Engineer: The target is a Rieske domain-containing protein from Candidatus Schekmanbacteria: MRRRTFLDYCIGGGVTAWAVLTAYTGLAFLWPTKSSTTEEGSEGTTIALSEIPVGNASKISYKGKPTIVVHTQEGVFALSAICPHLGCLVNWHPDEKQIACPCHAAKFDLRGNVLGGPSPGPLESYKAEIINDQIKIG

The starting binder is a nanobody: EVKLVESGGGLVQPGGSLRLSCAASGSISIGLAMGWYRQTPGKQRDLVADIISDGRTDYGDSVKGRFTISRDNTKNTVYLQMNSLKPEDTAVYYCYGVGYDYEAYWGQGTQVTVSS

The two are predicted to dock like this:
Amino acid sequence: MRRRTFLDYCIGGGVTAWAVLTAYTGLAFLWPTKSSTTEEGSEGTTIALSEIPVGNASKISYKGKPTIVVHTQEGVFALSAICPHLGCLVNWHPDEKQIACPCHAAKFDLRGNVLGGPSPGPLESYKAEIINDQIKIG
Amino acid sequence: EVKLVESGGGLVQPGGSLRLSCAASGSISIGLAMGWYRQTPGKQRDLVADIISDGRTDYGDSVKGRFTISRDNTKNTVYLQMNSLKPEDTAVYYCYGVGYDYEAYWGQGTQVTVSS
């Protein structure tokens, strides 16, 4: 009888099982836990100009920050969408040509300056320009 | 120390429904915005919906009337009910929240695929 053959199976099976469990737990543990993301955030962000017709705005993410992009007859503007008052996201109001916070009616111009309401400071403005039918931010 | 965990993504047929959940832990202010962005390959993340603690909401134009955002302030959790799903809704959906530092925090993303 070859009891060493049985022992070889037990050792091989145990090592294989251990290797699989270790690899699984290691991959699960080493999986990136990036709760804050940097996956946008190459230098500069581009948006097709056709995605934001004149008079409209879009809220995007730029360098991990909620950002409002407004397209007017005078050009394109990019600003932080986070209202400094209570952190609500702002909206574009084309009839008034103003950016406004819906929470407590803080109002801003296209440079981010406070026009009215309770905001303690302006919206951060980013460089935005039209290049080759694209809006480049930053 | 802020952490956002999404759940509820998956594969669904056109016309179907999914409900996404996002639980926030850490020092996120419940008075500030929480919500969802989505990203398709080759595009930037776009707003889907957000909600503030008093229940005011905003929606992206393409999802108005089909998606509903809600919030449970006692659990610091935001939900997105997605109805009448279309193949165009296929994207990675990211939860976000605005903290007391006025910075946005993002989850890892959950894949939603609408396909027959």

How does it sit?

Analyst: All the structures and outcomes here are computed rather than measured. Numbering runs sequentially along each chain, with no antibody scheme. The binder's framework residues R45 and L47 make backbone hydrogen bonds with target strand residues S61 and K59, while its Y37 and Q44 lie against target I60. Its CDRs cover the target loops around L86 and C103. This design is our first template, the running best against which each mutant is judged.

Engineer: Would the CDR2 mutant D58L be a stronger or a weaker candidate for binding?

Analyst: Weaker, the predictions suggest. Binder D58 forms a salt bridge with target K59, which leucine cannot do. The mutant has no reliable pose, so its new contacts are unknown.

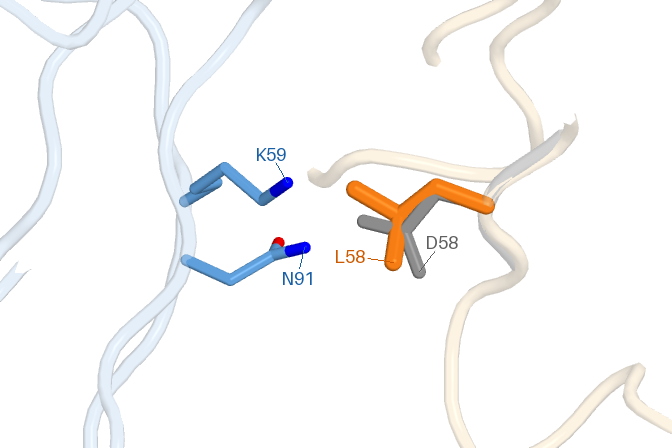
D58L, laid onto the earlier design's pose near target K59 and N91, with the old side chain gray, the new one orange and target residues blue. Throughout, dashed lines are the polar contacts of just the one model drawn; only those that persist from model to model count as bonds in the text.

Engineer: Is predicted binding worse or better with D58S?

Analyst: Worse. Serine is polar but short and uncharged, so it cannot replace the salt bridge either. Again the pose is uncertain.

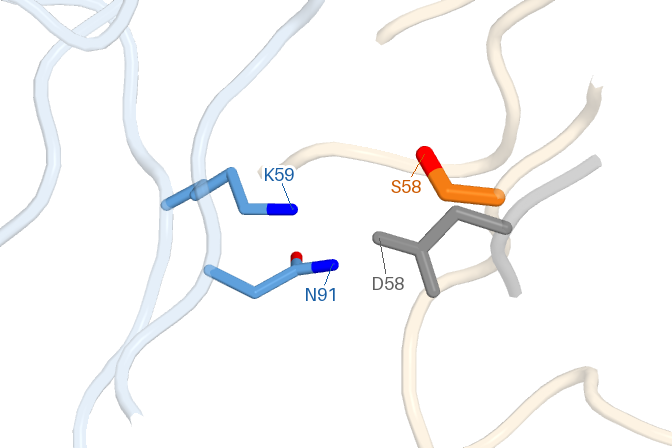
D58S with target K59 and N91.

Engineer: Is D58E harmful or helpful to the complex?

Analyst: Harmful, as modelled, and this mutant also cannot be placed with confidence. Glutamate keeps the charge but reaches farther, so this template may depend on aspartate's exact geometry.

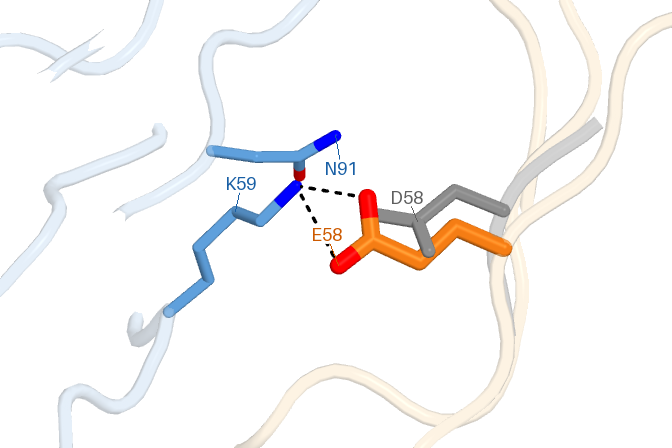
D58E with target K59 and N91.

Engineer: Does Y102K, in CDR3, make the binder stickier?

Analyst: Yes, it is predicted to be far stickier, and it becomes the template. The tyrosine lies along target P84 through G87 and hydrogen-bonds to the H85 backbone. Lysine keeps that bond and the L86 contact. Binder L32 gains target C88 and C103, while binder I52 and R56 each lose a packing contact. A slim, flexible chain may let the loops settle better, though the contacts hardly explain so large a gain.

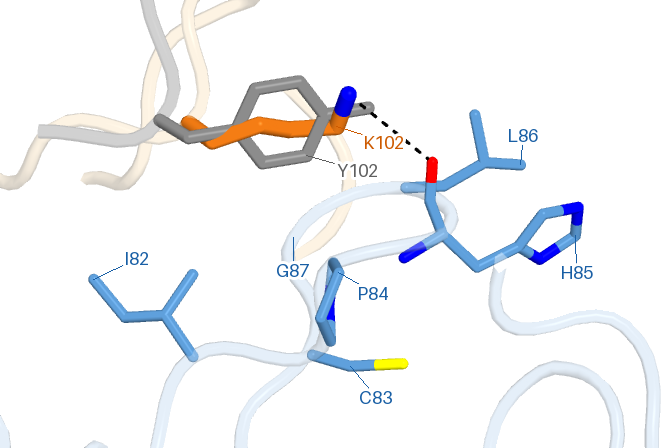
Y102K beside target residues I82 through G87.

Engineer: Would V98H, also in CDR3, be a stronger or a weaker candidate?

Analyst: Weaker, it is predicted. Valine rests on target I82 and G87. Histidine hydrogen-bonds to the G87 backbone and reaches L89, but gives up I82, and binder L32 loses target L86 and C103. A larger polar ring seems to disturb this nonpolar packing.

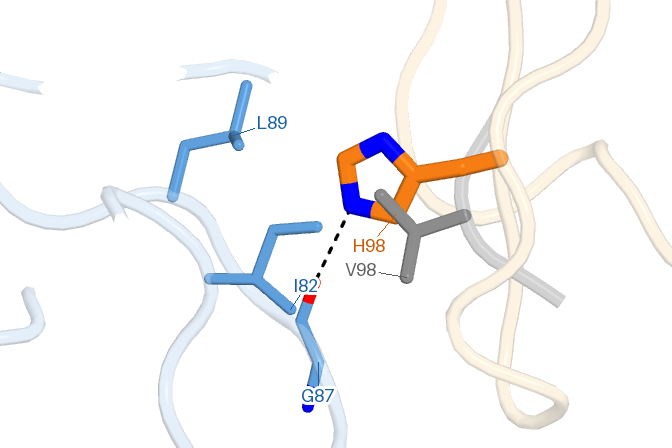
V98H with target I82, G87 and L89.

Engineer: Is binding worse or better with L32M, in CDR1?

Analyst: Better, by prediction, so it joins the template. Both side chains touch target L86, C88 and C103, so the contacts don't explain the gain. Unbranched methionine may simply mould more closely to them.

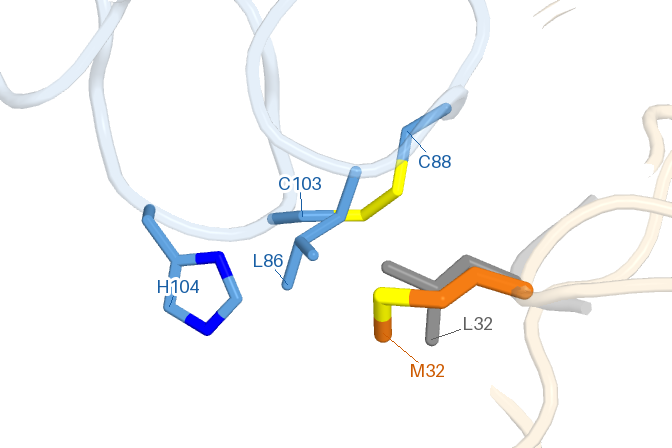
L32M with target L86, C88, C103 and H104.

Engineer: Is Y96L, at the base of CDR3, harmful or helpful?

Analyst: It is computed to be helpful, and we keep it. Tyrosine leans on target L89, whereas leucine meets P66, and binder A33 and D50 take up L89. The smaller side chain may let the surfaces nest better. There are costs: binder K102 loses its hydrogen bond to target H85, and binder D46 approaches the like-charged target E51.

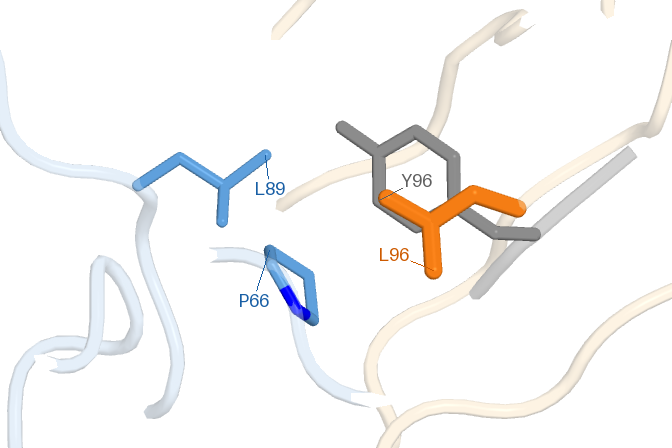
Y96L with target P66 and L89.

Engineer: Does Y100F, in CDR3, make it stickier?

Analyst: No, about equally sticky in the prediction, so the template stays. Either ring only grazes target L86, and the hydroxyl appears to matter little.

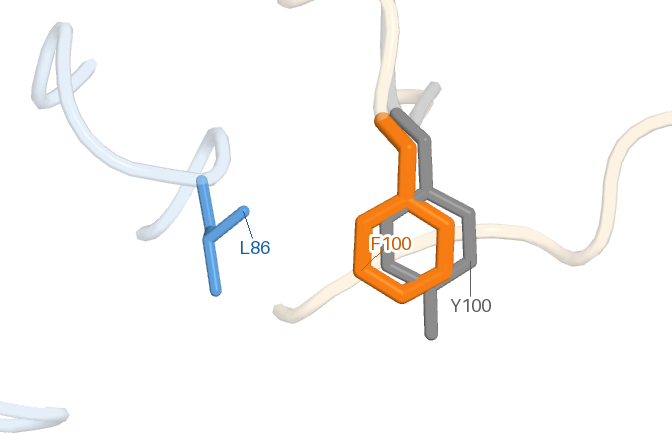
Y100F with target L86.

Engineer: Would D50W, in CDR2, be a stronger or a weaker candidate?

Analyst: Far weaker, as modelled. In this template, binder D50 both touches target L89 and forms a salt bridge with K59. Tryptophan keeps only the L89 contact, while binder A33 loses L89 and I52 loses target P102. Lost charge and added bulk probably both hurt.

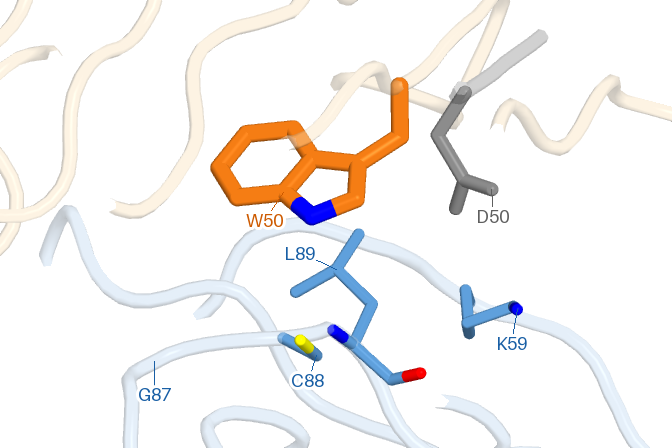
D50W with target K59, G87, C88 and L89.

Engineer: Is binding worse or better with A104I, in CDR3?

Analyst: Predicted to be worse. Alanine touches only target P66. Isoleucine adds K65 and I82, but binder V98 loses both I82 and L89. The larger side chain seems to gain its contacts by displacing a neighbour.

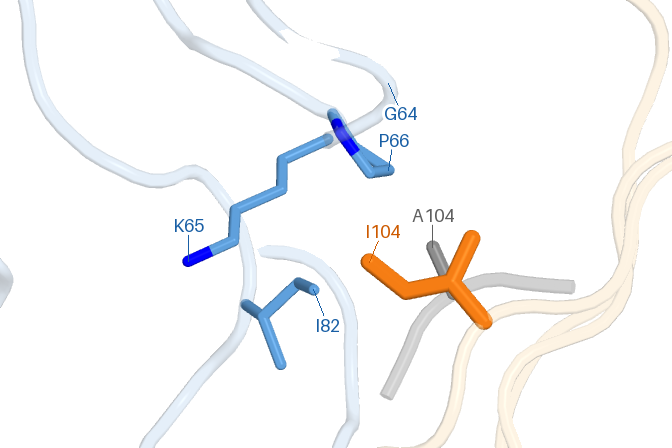
A104I with target G64, K65, P66 and I82.

Engineer: Is D58P harmful or helpful?

Analyst: Harmful, according to the prediction. The salt bridge goes, and proline only brushes target K59 and N91. It also constrains the backbone and removes an amide hydrogen, which may suit this stretch poorly.

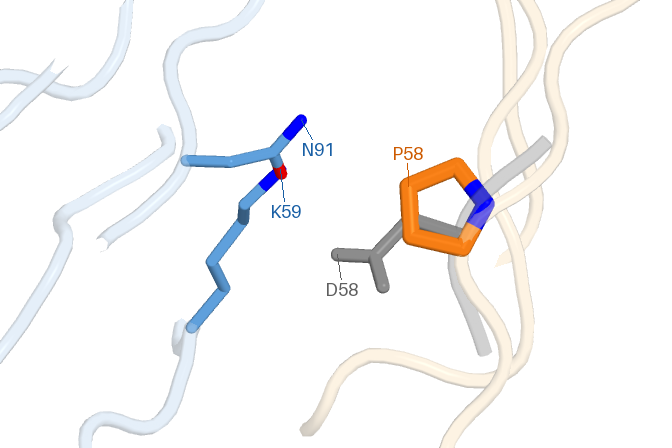
D58P with target K59 and N91.

Engineer: Does D50Y make it stickier?

Analyst: No, we expect it to be less sticky. Tyrosine keeps the contact with target L89 and hydrogen-bonds to its backbone, but the K59 salt bridge disappears. Binder A33, I52 and R56 each lose a packing contact, despite gains at K102 and W106. As with tryptophan, a ring appears a poor substitute for the small acid.

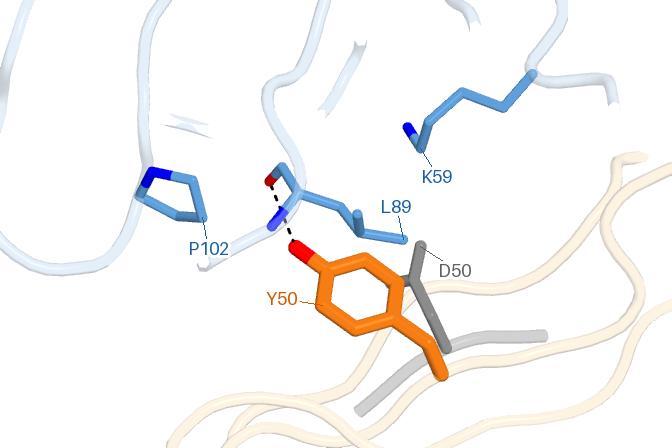
D50Y with target K59, L89 and P102.

Engineer: Would the reversion K102Y be a stronger or a weaker candidate?

Analyst: Weaker, as computed. The lysine now lies along target I82, P84, L86 and G87. Tyrosine restores the hydrogen bond to H85 but loses I82, and binder I52 loses target C88. Lysine is preferred in both settings, so that bond seems not to be the deciding factor.

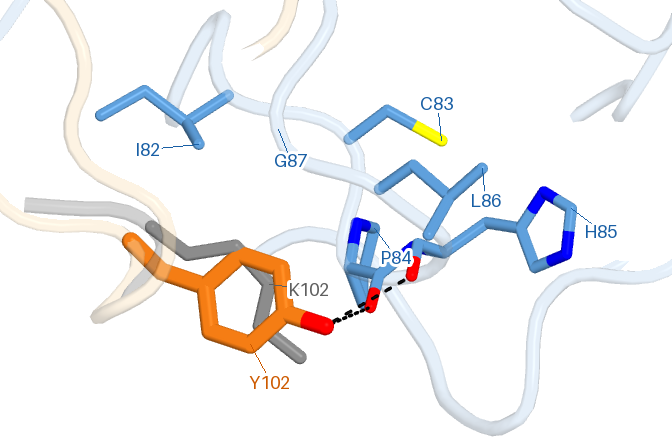
K102Y beside target residues I82 through G87.

Engineer: On the present template, is binding worse or better with D58E?

Analyst: Neither; predicted binding is about unchanged, and we keep aspartate. Glutamate trades the K59 salt bridge for contact with target N91. The same mutation hurt the starting design. Perhaps the interface is now less dependent on this position, since binder D50 also pairs with K59.

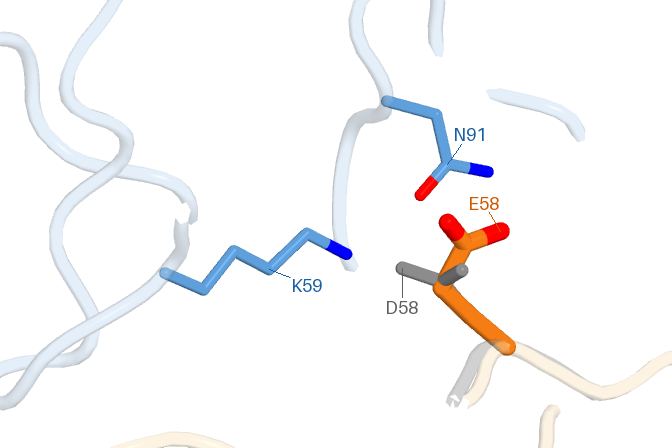
D58E with target K59 and N91.

Engineer: Is L96R harmful or helpful?

Analyst: Very harmful, the predictions say. Arginine leaves target P66 for L89. Binder D50 loses its salt bridge to target K59, and binder A33 and I52 lose packing, although K102 regains its hydrogen bond. A long cation may both crowd L89 and compete with K59 for the binder's acid.

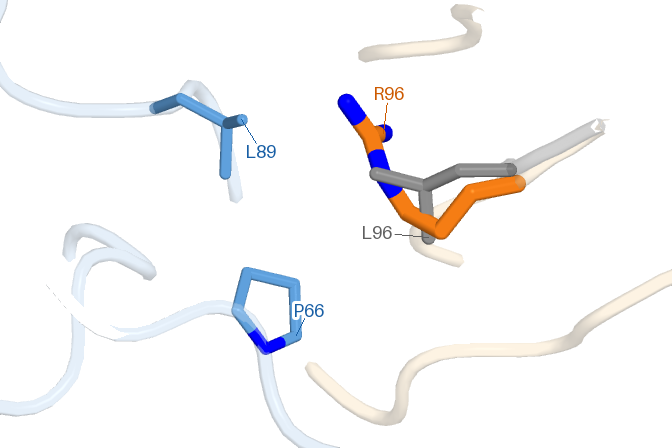
L96R with target P66 and L89.

Engineer: Does I52L, in CDR2, make it stickier?

Analyst: No, it is modelled as about equally sticky and isn't kept. Both isomers cover target C88, P102 and C103, so the branching seems unimportant. Binder V98 loses target L89 without evident cost.

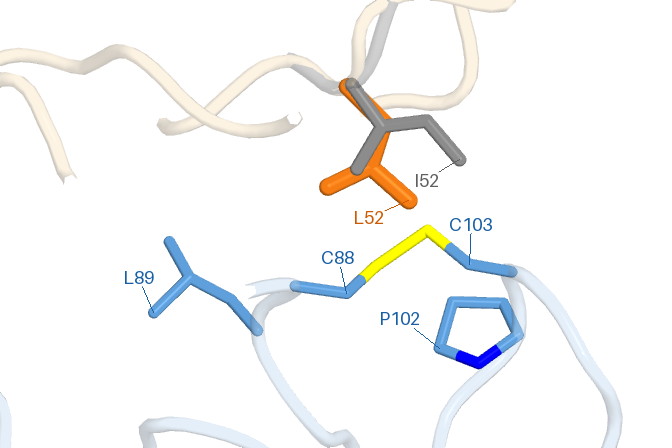
I52L with target C88, L89, P102 and C103.

Engineer: Would A33L, in CDR1, be a stronger or a weaker candidate?

Analyst: Neither; it is predicted to be equivalent, so alanine stays. Both touch target C88 and L89. Binder M32 and W106 each gain a contact, while its Q44, D50 and I52 each lose one. The extra bulk seems only to redistribute the packing.

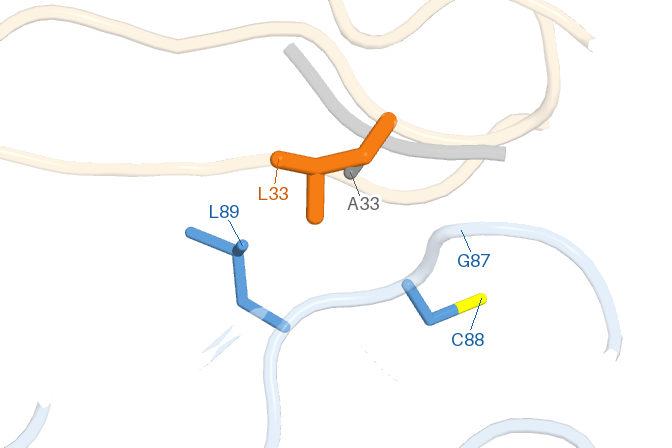
A33L with target G87, C88 and L89.

Engineer: Is binding worse or better with D58Y?

Analyst: Neither; the prediction is about the same, and the template stands. Tyrosine replaces the salt bridge with packing against target K59 and N91, which may compensate. Glutamate also reaches N91, whereas proline hardly meets either residue.

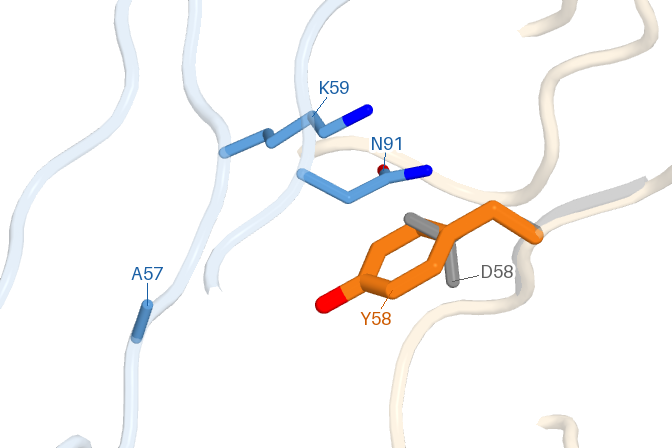
D58Y with target A57, K59 and N91.

Engineer: Which design is best overall?

Analyst: The one carrying L32M, Y96L and Y102K. It is predicted to bind far better than the start, with a confidently modelled interface: EVKLVESGGGLVQPGGSLRLSCAASGSISIGMAMGWYRQTPGKQRDLVADIISDGRTDYGDSVKGRFTISRDNTKNTVYLQMNSLKPEDTAVYYCLGVGYDKEAYWGQGTQVTVSS

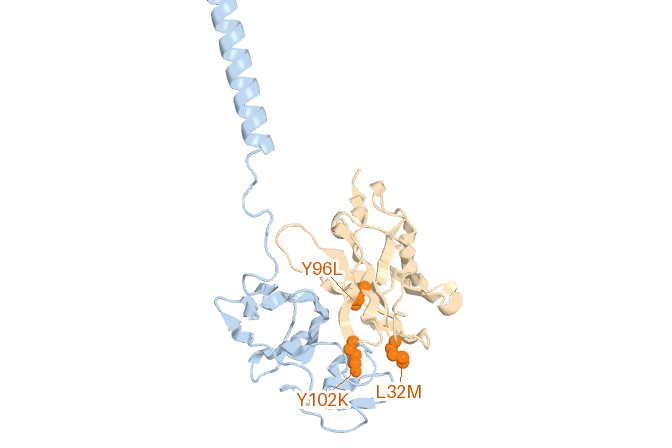
The whole final complex, with the target pale blue, the binder pale orange and the side chains that differ from the start as orange spheres.

Engineer: What does this target want from a binder?

Analyst: The modelled interface rests on backbone pairing from binder R45 and L47 to the target's K59 to S61 strand, with binder W106 bonded to the target G64 backbone. No mutation tests those positions.

Over the target's loops, the predictions favor nonpolar side chains of modest size on the binder: methionine at 32 against L86, C88 and C103, isoleucine or leucine at 52, valine at 98, and leucine at 96 and alanine at 104 against P66. At binder 102 they favor lysine over tyrosine, most clearly of all the gains. Facing target K59, they favor aspartate at binder 50. Aspartate also suits 58, where glutamate and tyrosine are tolerated in the improved template. Binder 33 accepts alanine or leucine, and 100 either tyrosine or phenylalanine.

They disfavor large rings at binder 50, proline at 58, arginine at 96, histidine at 98 and isoleucine at 104. A new hydrogen bond or extra contact tends not to pay here when it costs the neighbouring residues their packing.